Student: A phenylalanine on one strand of the target lies against two helices of this minibinder. The target is a bacterial [ribosomal protein bS18]-alanine N-acetyltransferase.

Target: MSSLVEVTGDNFPTFQWDILEIERTSFPSPWDLNSFSSEIGRSISHLWTLLIDEVLKGYICFWIFANETHLMNIAVHPEWRGKGLGEGLLCKMIEVGISKGAKTAWLEVRPSNLVARSLYEKAGFKEVGFRPRYYKETNEDAIIMSLPLLSA

Starting binder: SEEELAERAIERAKEEFKRRYRELGAENISPMDLWFTIGAGDKSGEAFQRLFREVADFIAEYDKEQAAQ

Computed backbone of the complex, before any changes:
Amino acid sequence: MSSLVEVTGDNFPTFQWDILEIERTSFPSPWDLNSFSSEIGRSISHLWTLLIDEVLKGYICFWIFANETHLMNIAVHPEWRGKGLGEGLLCKMIEVGISKGAKTAWLEVRPSNLVARSLYEKAGFKEVGFRPRYYKETNEDAIIMSLPLLSA
Amino acid sequence: SEEELAERAIERAKEEFKRRYRELGAENISPMDLWFTIGAGDKSGEAFQRLFREVADFIAEYDKEQAAQ
Repeated sequence: MSSLVEVTGDNFPTFQWDILEIERTSFPSPWDLNSFSSEIGRSISHLWTLLIDEVLKGYICFWIFANETHLMNIAVHPEWRGKGLGEGLLCKMIEVGISKGAKTAWLEVRPSNLVARSLYEKAGFKEVGFRPRYYKETNEDAIIMSLPLLSA
Repeated sequence: SEEELAERAIERAKEEFKRRYRELGAENISPMDLWFTIGAGDKSGEAFQRLFREVADFIAEYDKEQAAQ
């Protein structure tokens, strides 16, 4: 059984170590615990988890401000990738964004992250620009993508 | 230095965005469109992330203050 749960100051201790474990196995420069706890305290920030049988298997962090939403972080447990969990998380961001008046969703993605790019393209995101040497570890550009939100 | 000139340009862009946001509000300004328009999108990844976070925090605080009036 899958469920989506918003992380708050009250329930962050329940999720924090599972989030960190997935984060550390998903990214070359992972967020640390302070990064996640800072998002809990940021009023524009939304952190949601996806649970399968009450066990955390993915999460998404996004900001909503000024009629826009911006994807900050998304990850799915390695053993659960390719099963639609990323789509479910992204749909939650879009749903919450629309409900709070966002007209456009924005994100950055590494050119080399073909799986994420495919996920975003399926959701209707389109490439609109790039930022040179955005990722310090690799000197990769960032691809900037946007999605107009329909209820706007 | 080039670093100092870039920092001043970022500060000017940030202050101009804030001024326009106060005048026009969320309904009439897109932060990402304004960001691209004033050339902030050409900055390095670190400078962009810092400026983006500062602008987002400004908007959050400003909108909260307006809602409280």

What does binder Phe36 to Tyr do?

Tutor: Every structure and outcome here is predicted, not measured. This candidate is predicted to bind about as well as the template, our best design so far, so it is set aside. In helix 2, Phe36 rests on target Trp106 and Ile144, whereas tyrosine only grazes target Arg131 and Ile144, its hydroxyl finding no partner there.

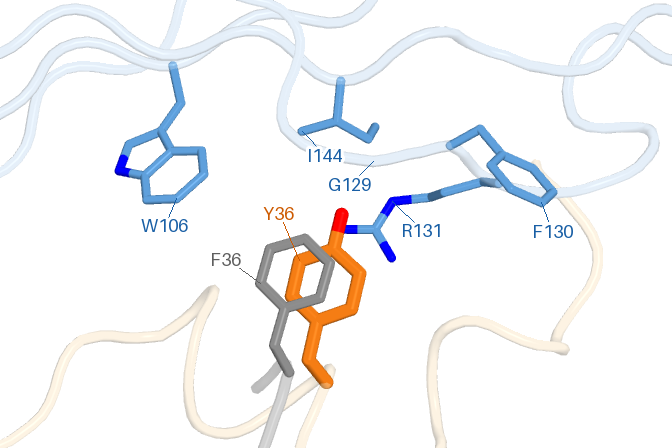
Phe36 to Tyr near target Trp106, Arg131 and Ile144, with the old side chain gray, the new one orange and target residues blue. Here and below, any dashes link polar atoms that lie close in one sampled model; a bond that most other predictions lack is treated as absent in the text.

Student: And Ser30 to Glu with Glu46 to Met?

Tutor: A predicted loss. Ser30, just before helix 2, hydrogen-bonds to target Glu68, and Glu46 in helix 3 pairs with target Lys136. The candidate cannot be placed reliably. Repulsion between Glu30 and target Glu68 is plausible, but neither substitution is isolated.

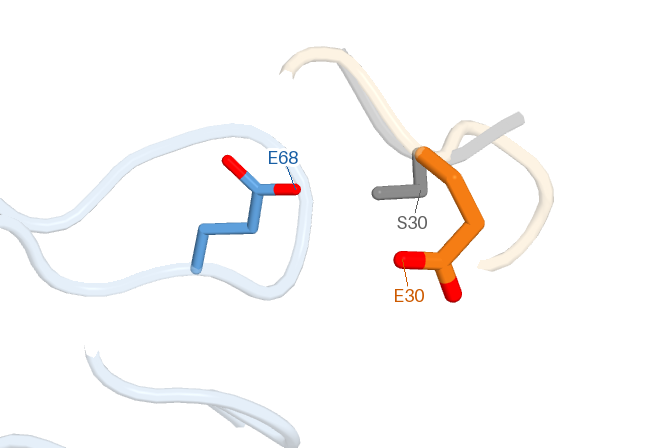
Ser30 to Glu beside target Glu68.

Student: What about Trp35 to Ile with Ala56 to Ile?

Tutor: Predicted binding hardly changes, so the template stays. Position 35 in helix 2 gives up a faint contact with target Arg131. In helix 3, Ile56 sits on target Trp63 and Phe65 as alanine does, though binder Phe52 and Arg53 lose some packing there.

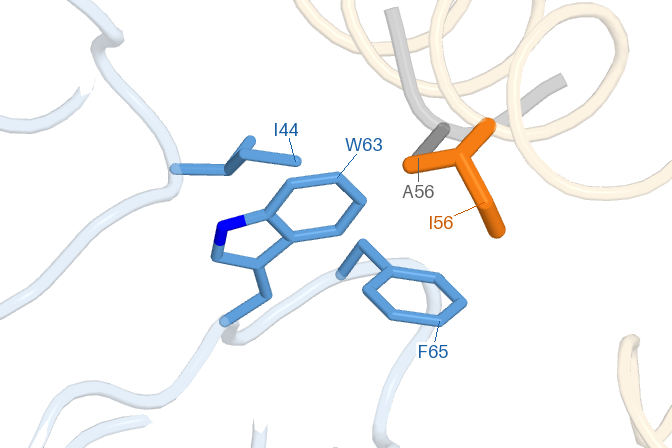
Ala56 to Ile near target Ile44, Trp63 and Phe65.

Student: Phe36 to Leu, Phe48 to Tyr and Ile59 to Leu?

Tutor: The modelled interaction gets weaker. In the template, Phe36 meets target Trp106 and Ile144, while helix 3 sets Phe48 against target Arg131 and Tyr134, and Ile59 against target Phe65 and Ala66. Even conservative substitutions may spoil a fit, but the candidate's uncertain placement leaves the cause open.

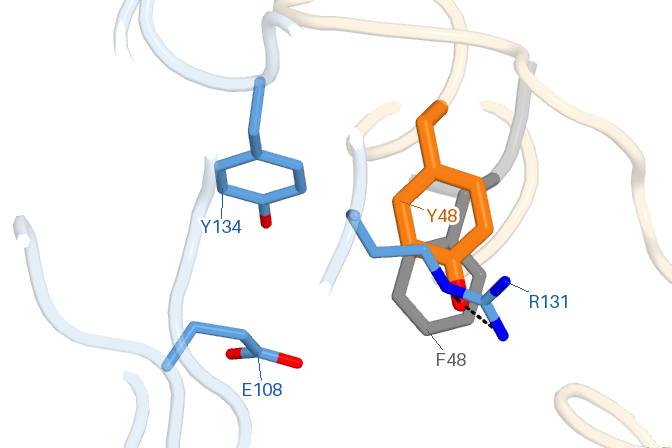
Phe48 to Tyr near target Glu108, Arg131 and Tyr134.

Student: How about Met32 to Lys, Ala40 to Tyr and Phe48 to Trp?

Tutor: That is predicted to bind worse, with no dependable arrangement. Met32 in helix 2 normally lies on target Glu68 and Trp106, and Ala40 brushes target Arg131. A charge at 32 or larger rings at 40 and 48 could each be responsible.

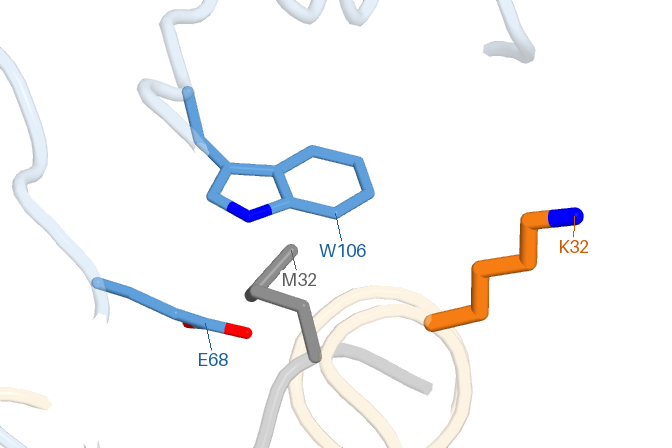
Met32 to Lys beside target Glu68 and Trp106.

Student: Ala56 to Glu alone?

Tutor: A predicted loss, and the binder's position becomes uncertain. Alanine faces the rings of target Trp63 and Phe65, where a carboxylate would probably shed water with little in return.

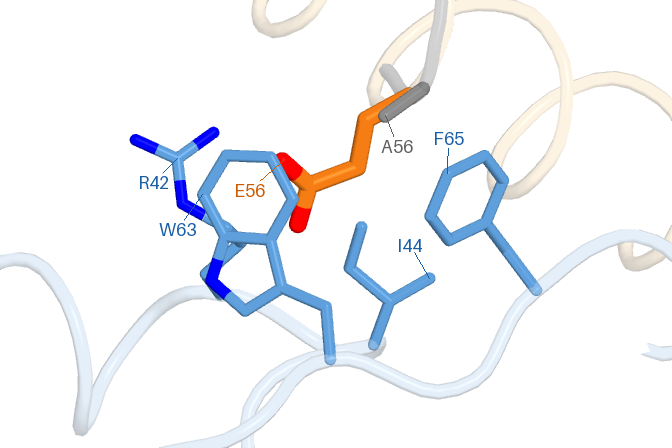
Ala56 to Glu, laid onto the template's pose, near target Arg42, Trp63 and Phe65.

Student: What does Glu46 to Arg do?

Tutor: It leaves predicted binding about level and is not kept. The salt bridge to target Lys136 gives way to neighbouring positive charges, which suggests that this bridge contributes little.

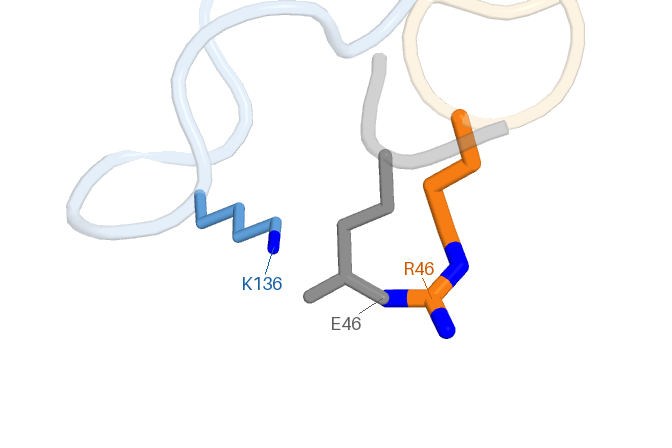
Glu46 to Arg beside target Lys136.

Student: And Ala56 to Tyr?

Tutor: The modelled interaction weakens, and no reliable placement emerges. Since isoleucine appears tolerated but glutamate and tyrosine do not, the space against target Trp63 and Phe65 seems to suit a nonpolar side chain of limited size.

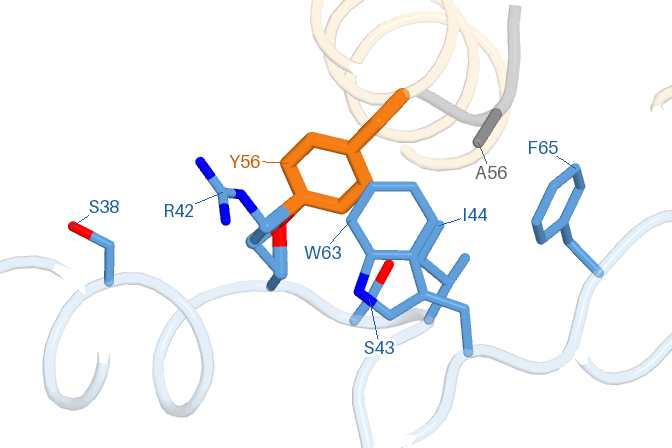
Ala56 to Tyr near target Arg42, Ile44, Trp63 and Phe65.

Student: What about Phe36 to Tyr, Asp42 to Leu and Phe52 to Lys?

Tutor: A large predicted gain, and all three enter the template. In helix 3, Phe52 lies on target Trp63, Phe65 and His70, whereas Lys52 forms a salt bridge with target Glu108. Tyr36 keeps contact with target Ile144, and Leu42, in a loop, just reaches target Arg131. Binder Trp35 also settles on target Phe65 and His70, and binder Arg53 pairs with target Glu39. The new charge pairs may help, but the credit belongs to the set.

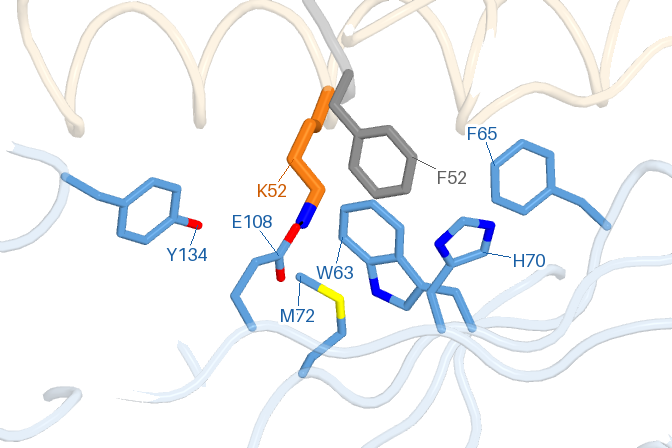
Phe52 to Lys among target Trp63, Phe65, His70 and Glu108.

Student: Tyr36 to Phe, Ala40 to Leu and Ile59 to Ser?

Tutor: This candidate is predicted to bind worse. Position 36 slips off target Ile144, while position 40 still only skims target Arg131. Ser59 stays against target Phe65, though a small polar group probably covers that ring less well. Their effects cannot be separated.

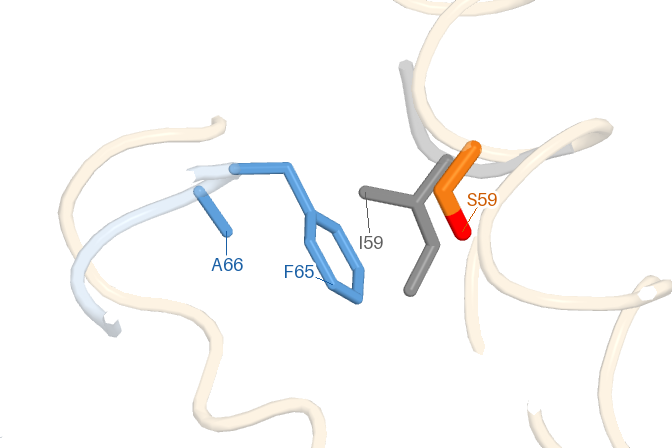
Ile59 to Ser beside target Phe65 and Ala66.

Student: And Phe17 to Tyr with Asp33 to Ala?

Tutor: The modelled interaction gets stronger, so both are kept. Neither position, in helices 1 and 2 respectively, holds a consistent target contact before or after. Binder Tyr36 gains packing against target Arg131 and the bridge to target Lys136 disappears, but the contacts do not clearly explain the gain.

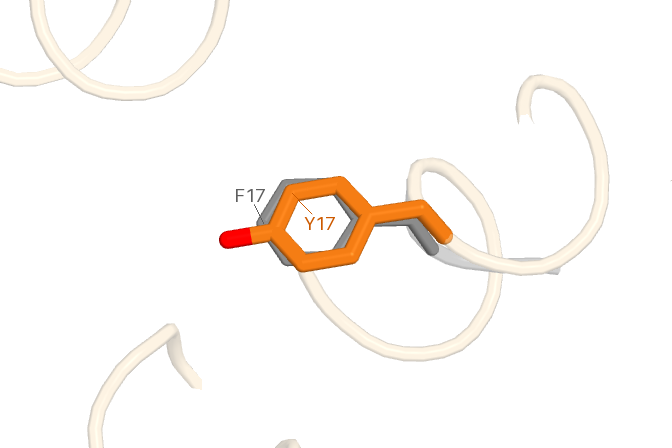
Phe17 to Tyr, with no target residue close enough to draw.

Student: How about Tyr36 to Arg with Leu42 to Phe?

Tutor: Predicted binding is worse. Tyr36 hydrogen-bonds to the backbone of target Phe130 and leans on target Arg131 and Ile144. Arginine keeps only the Ile144 contact, and its charge may be unwelcome near Arg131. Phe42 stays as peripheral as leucine, though it could contribute.

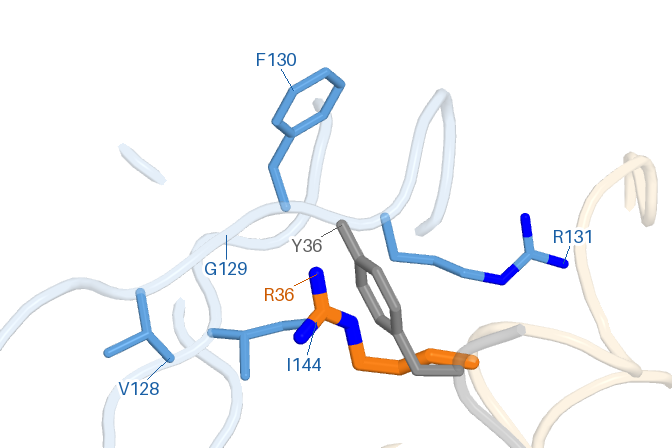
Tyr36 to Arg near target Phe130, Arg131 and Ile144.

Student: Ile38 to Leu, Lys43 to Glu and Lys52 to Met?

Tutor: Together they give a predicted loss. Position 38 stays off the interface, and position 43 only grazes target Arg133 either way. Methionine resembles lysine in shape but cannot form the salt bridge to target Glu108, a likely though unproven cause.

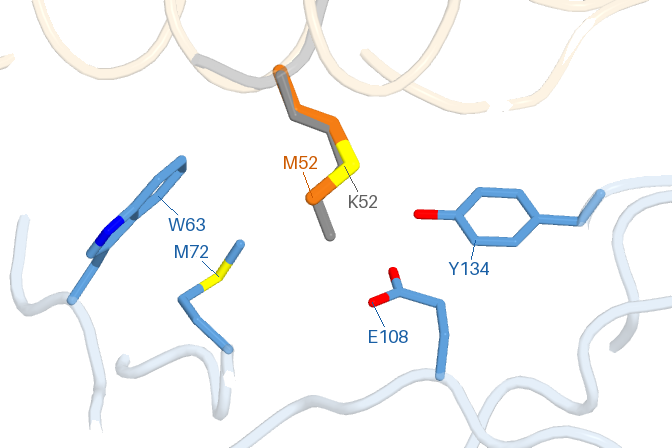
Lys52 to Met near target Trp63, Met72, Glu108 and Tyr134.

Student: What does Pro31 to Asp do?

Tutor: It is predicted to bind far worse. At the start of helix 2, proline nestles against target Phe65, Ala66 and Glu68. Aspartate keeps just a glancing contact with Glu68. Losing the nonpolar ring and bringing two acids together probably outweighs the contacts gained elsewhere.

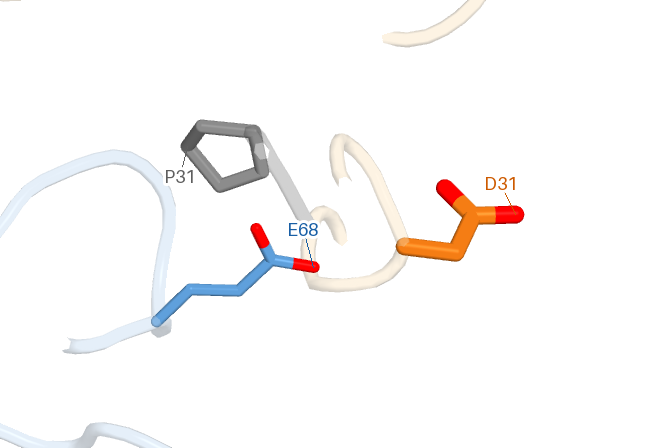
Pro31 to Asp beside target Glu68, with the old binder laid onto the new pose.

Student: And Phe48 to Ala?

Tutor: There is little predicted change, and the template keeps Phe48. Alanine still meets target Tyr134 but loses target Arg131, and binder Gln49 loses its hydrogen bond to that tyrosine. The ring seems dispensable in this template.

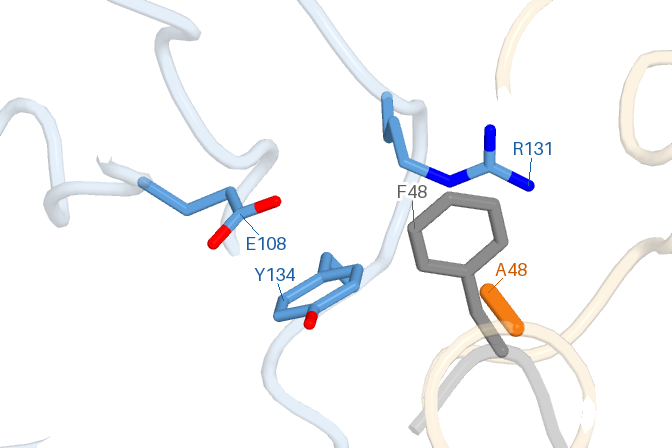
Phe48 to Ala near target Glu108, Arg131 and Tyr134.

Student: What about Trp35 to Ile alone?

Tutor: The modelled interaction gets much stronger, making this the template. Tryptophan lies on target Phe65 and His70, while isoleucine scarcely reaches Phe65. However, binder Met32 now meets that ring, and the binder's loop residues Glu27 and Ile29 make backbone hydrogen bonds to target Asn67. Less bulk may let this stretch settle closer. The same substitution shows no benefit alongside Ile56 in the starting binder, so context appears to matter.

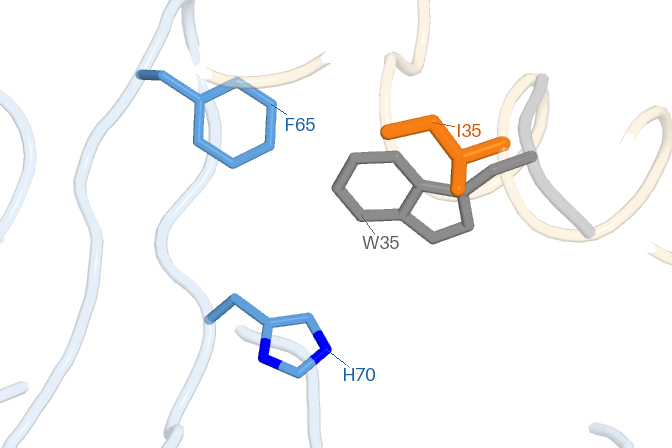
Trp35 to Ile beside target Phe65 and His70.

Student: Which candidate is best overall?

Tutor: That one, predicted to bind far better than the start. It carries Tyr17, Ala33, Ile35, Tyr36, Leu42 and Lys52: SEEELAERAIERAKEEYKRRYRELGAENISPMALIYTIGAGLKSGEAFQRLKREVADFIAEYDKEQAAQ

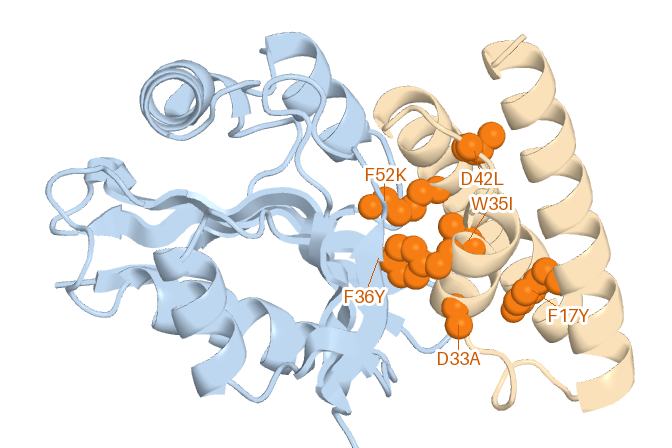
The whole final complex, target pale blue and binder pale orange, with side chains that differ from the start as orange spheres.

Student: So what does this target want from a binder?

Tutor: The predictions favor nonpolar cover for its aromatic residues: binder Pro31, Met32, Ala56 and Ile59 around target Phe65, with Met32 and Ala33 on target Trp106. They also favor polar partners for target His70 and Glu108, supplied in the final design by Tyr36 and Lys52, though neither has a gain shown in isolation. Around these, the binder's loop hydrogen-bonds to target Asn67 and Glu68, and binder Arg53 and Asp57 pair with target Glu39 and Arg42.

In this setting, isoleucine is favored over tryptophan at binder position 35, while the charge at 46 and the ring at 48 matter little. The predictions argue most strongly against aspartate at 31, plainly against glutamate or tyrosine at 56, and more tentatively against giving up the tyrosine at 36 or the positive charge at 52.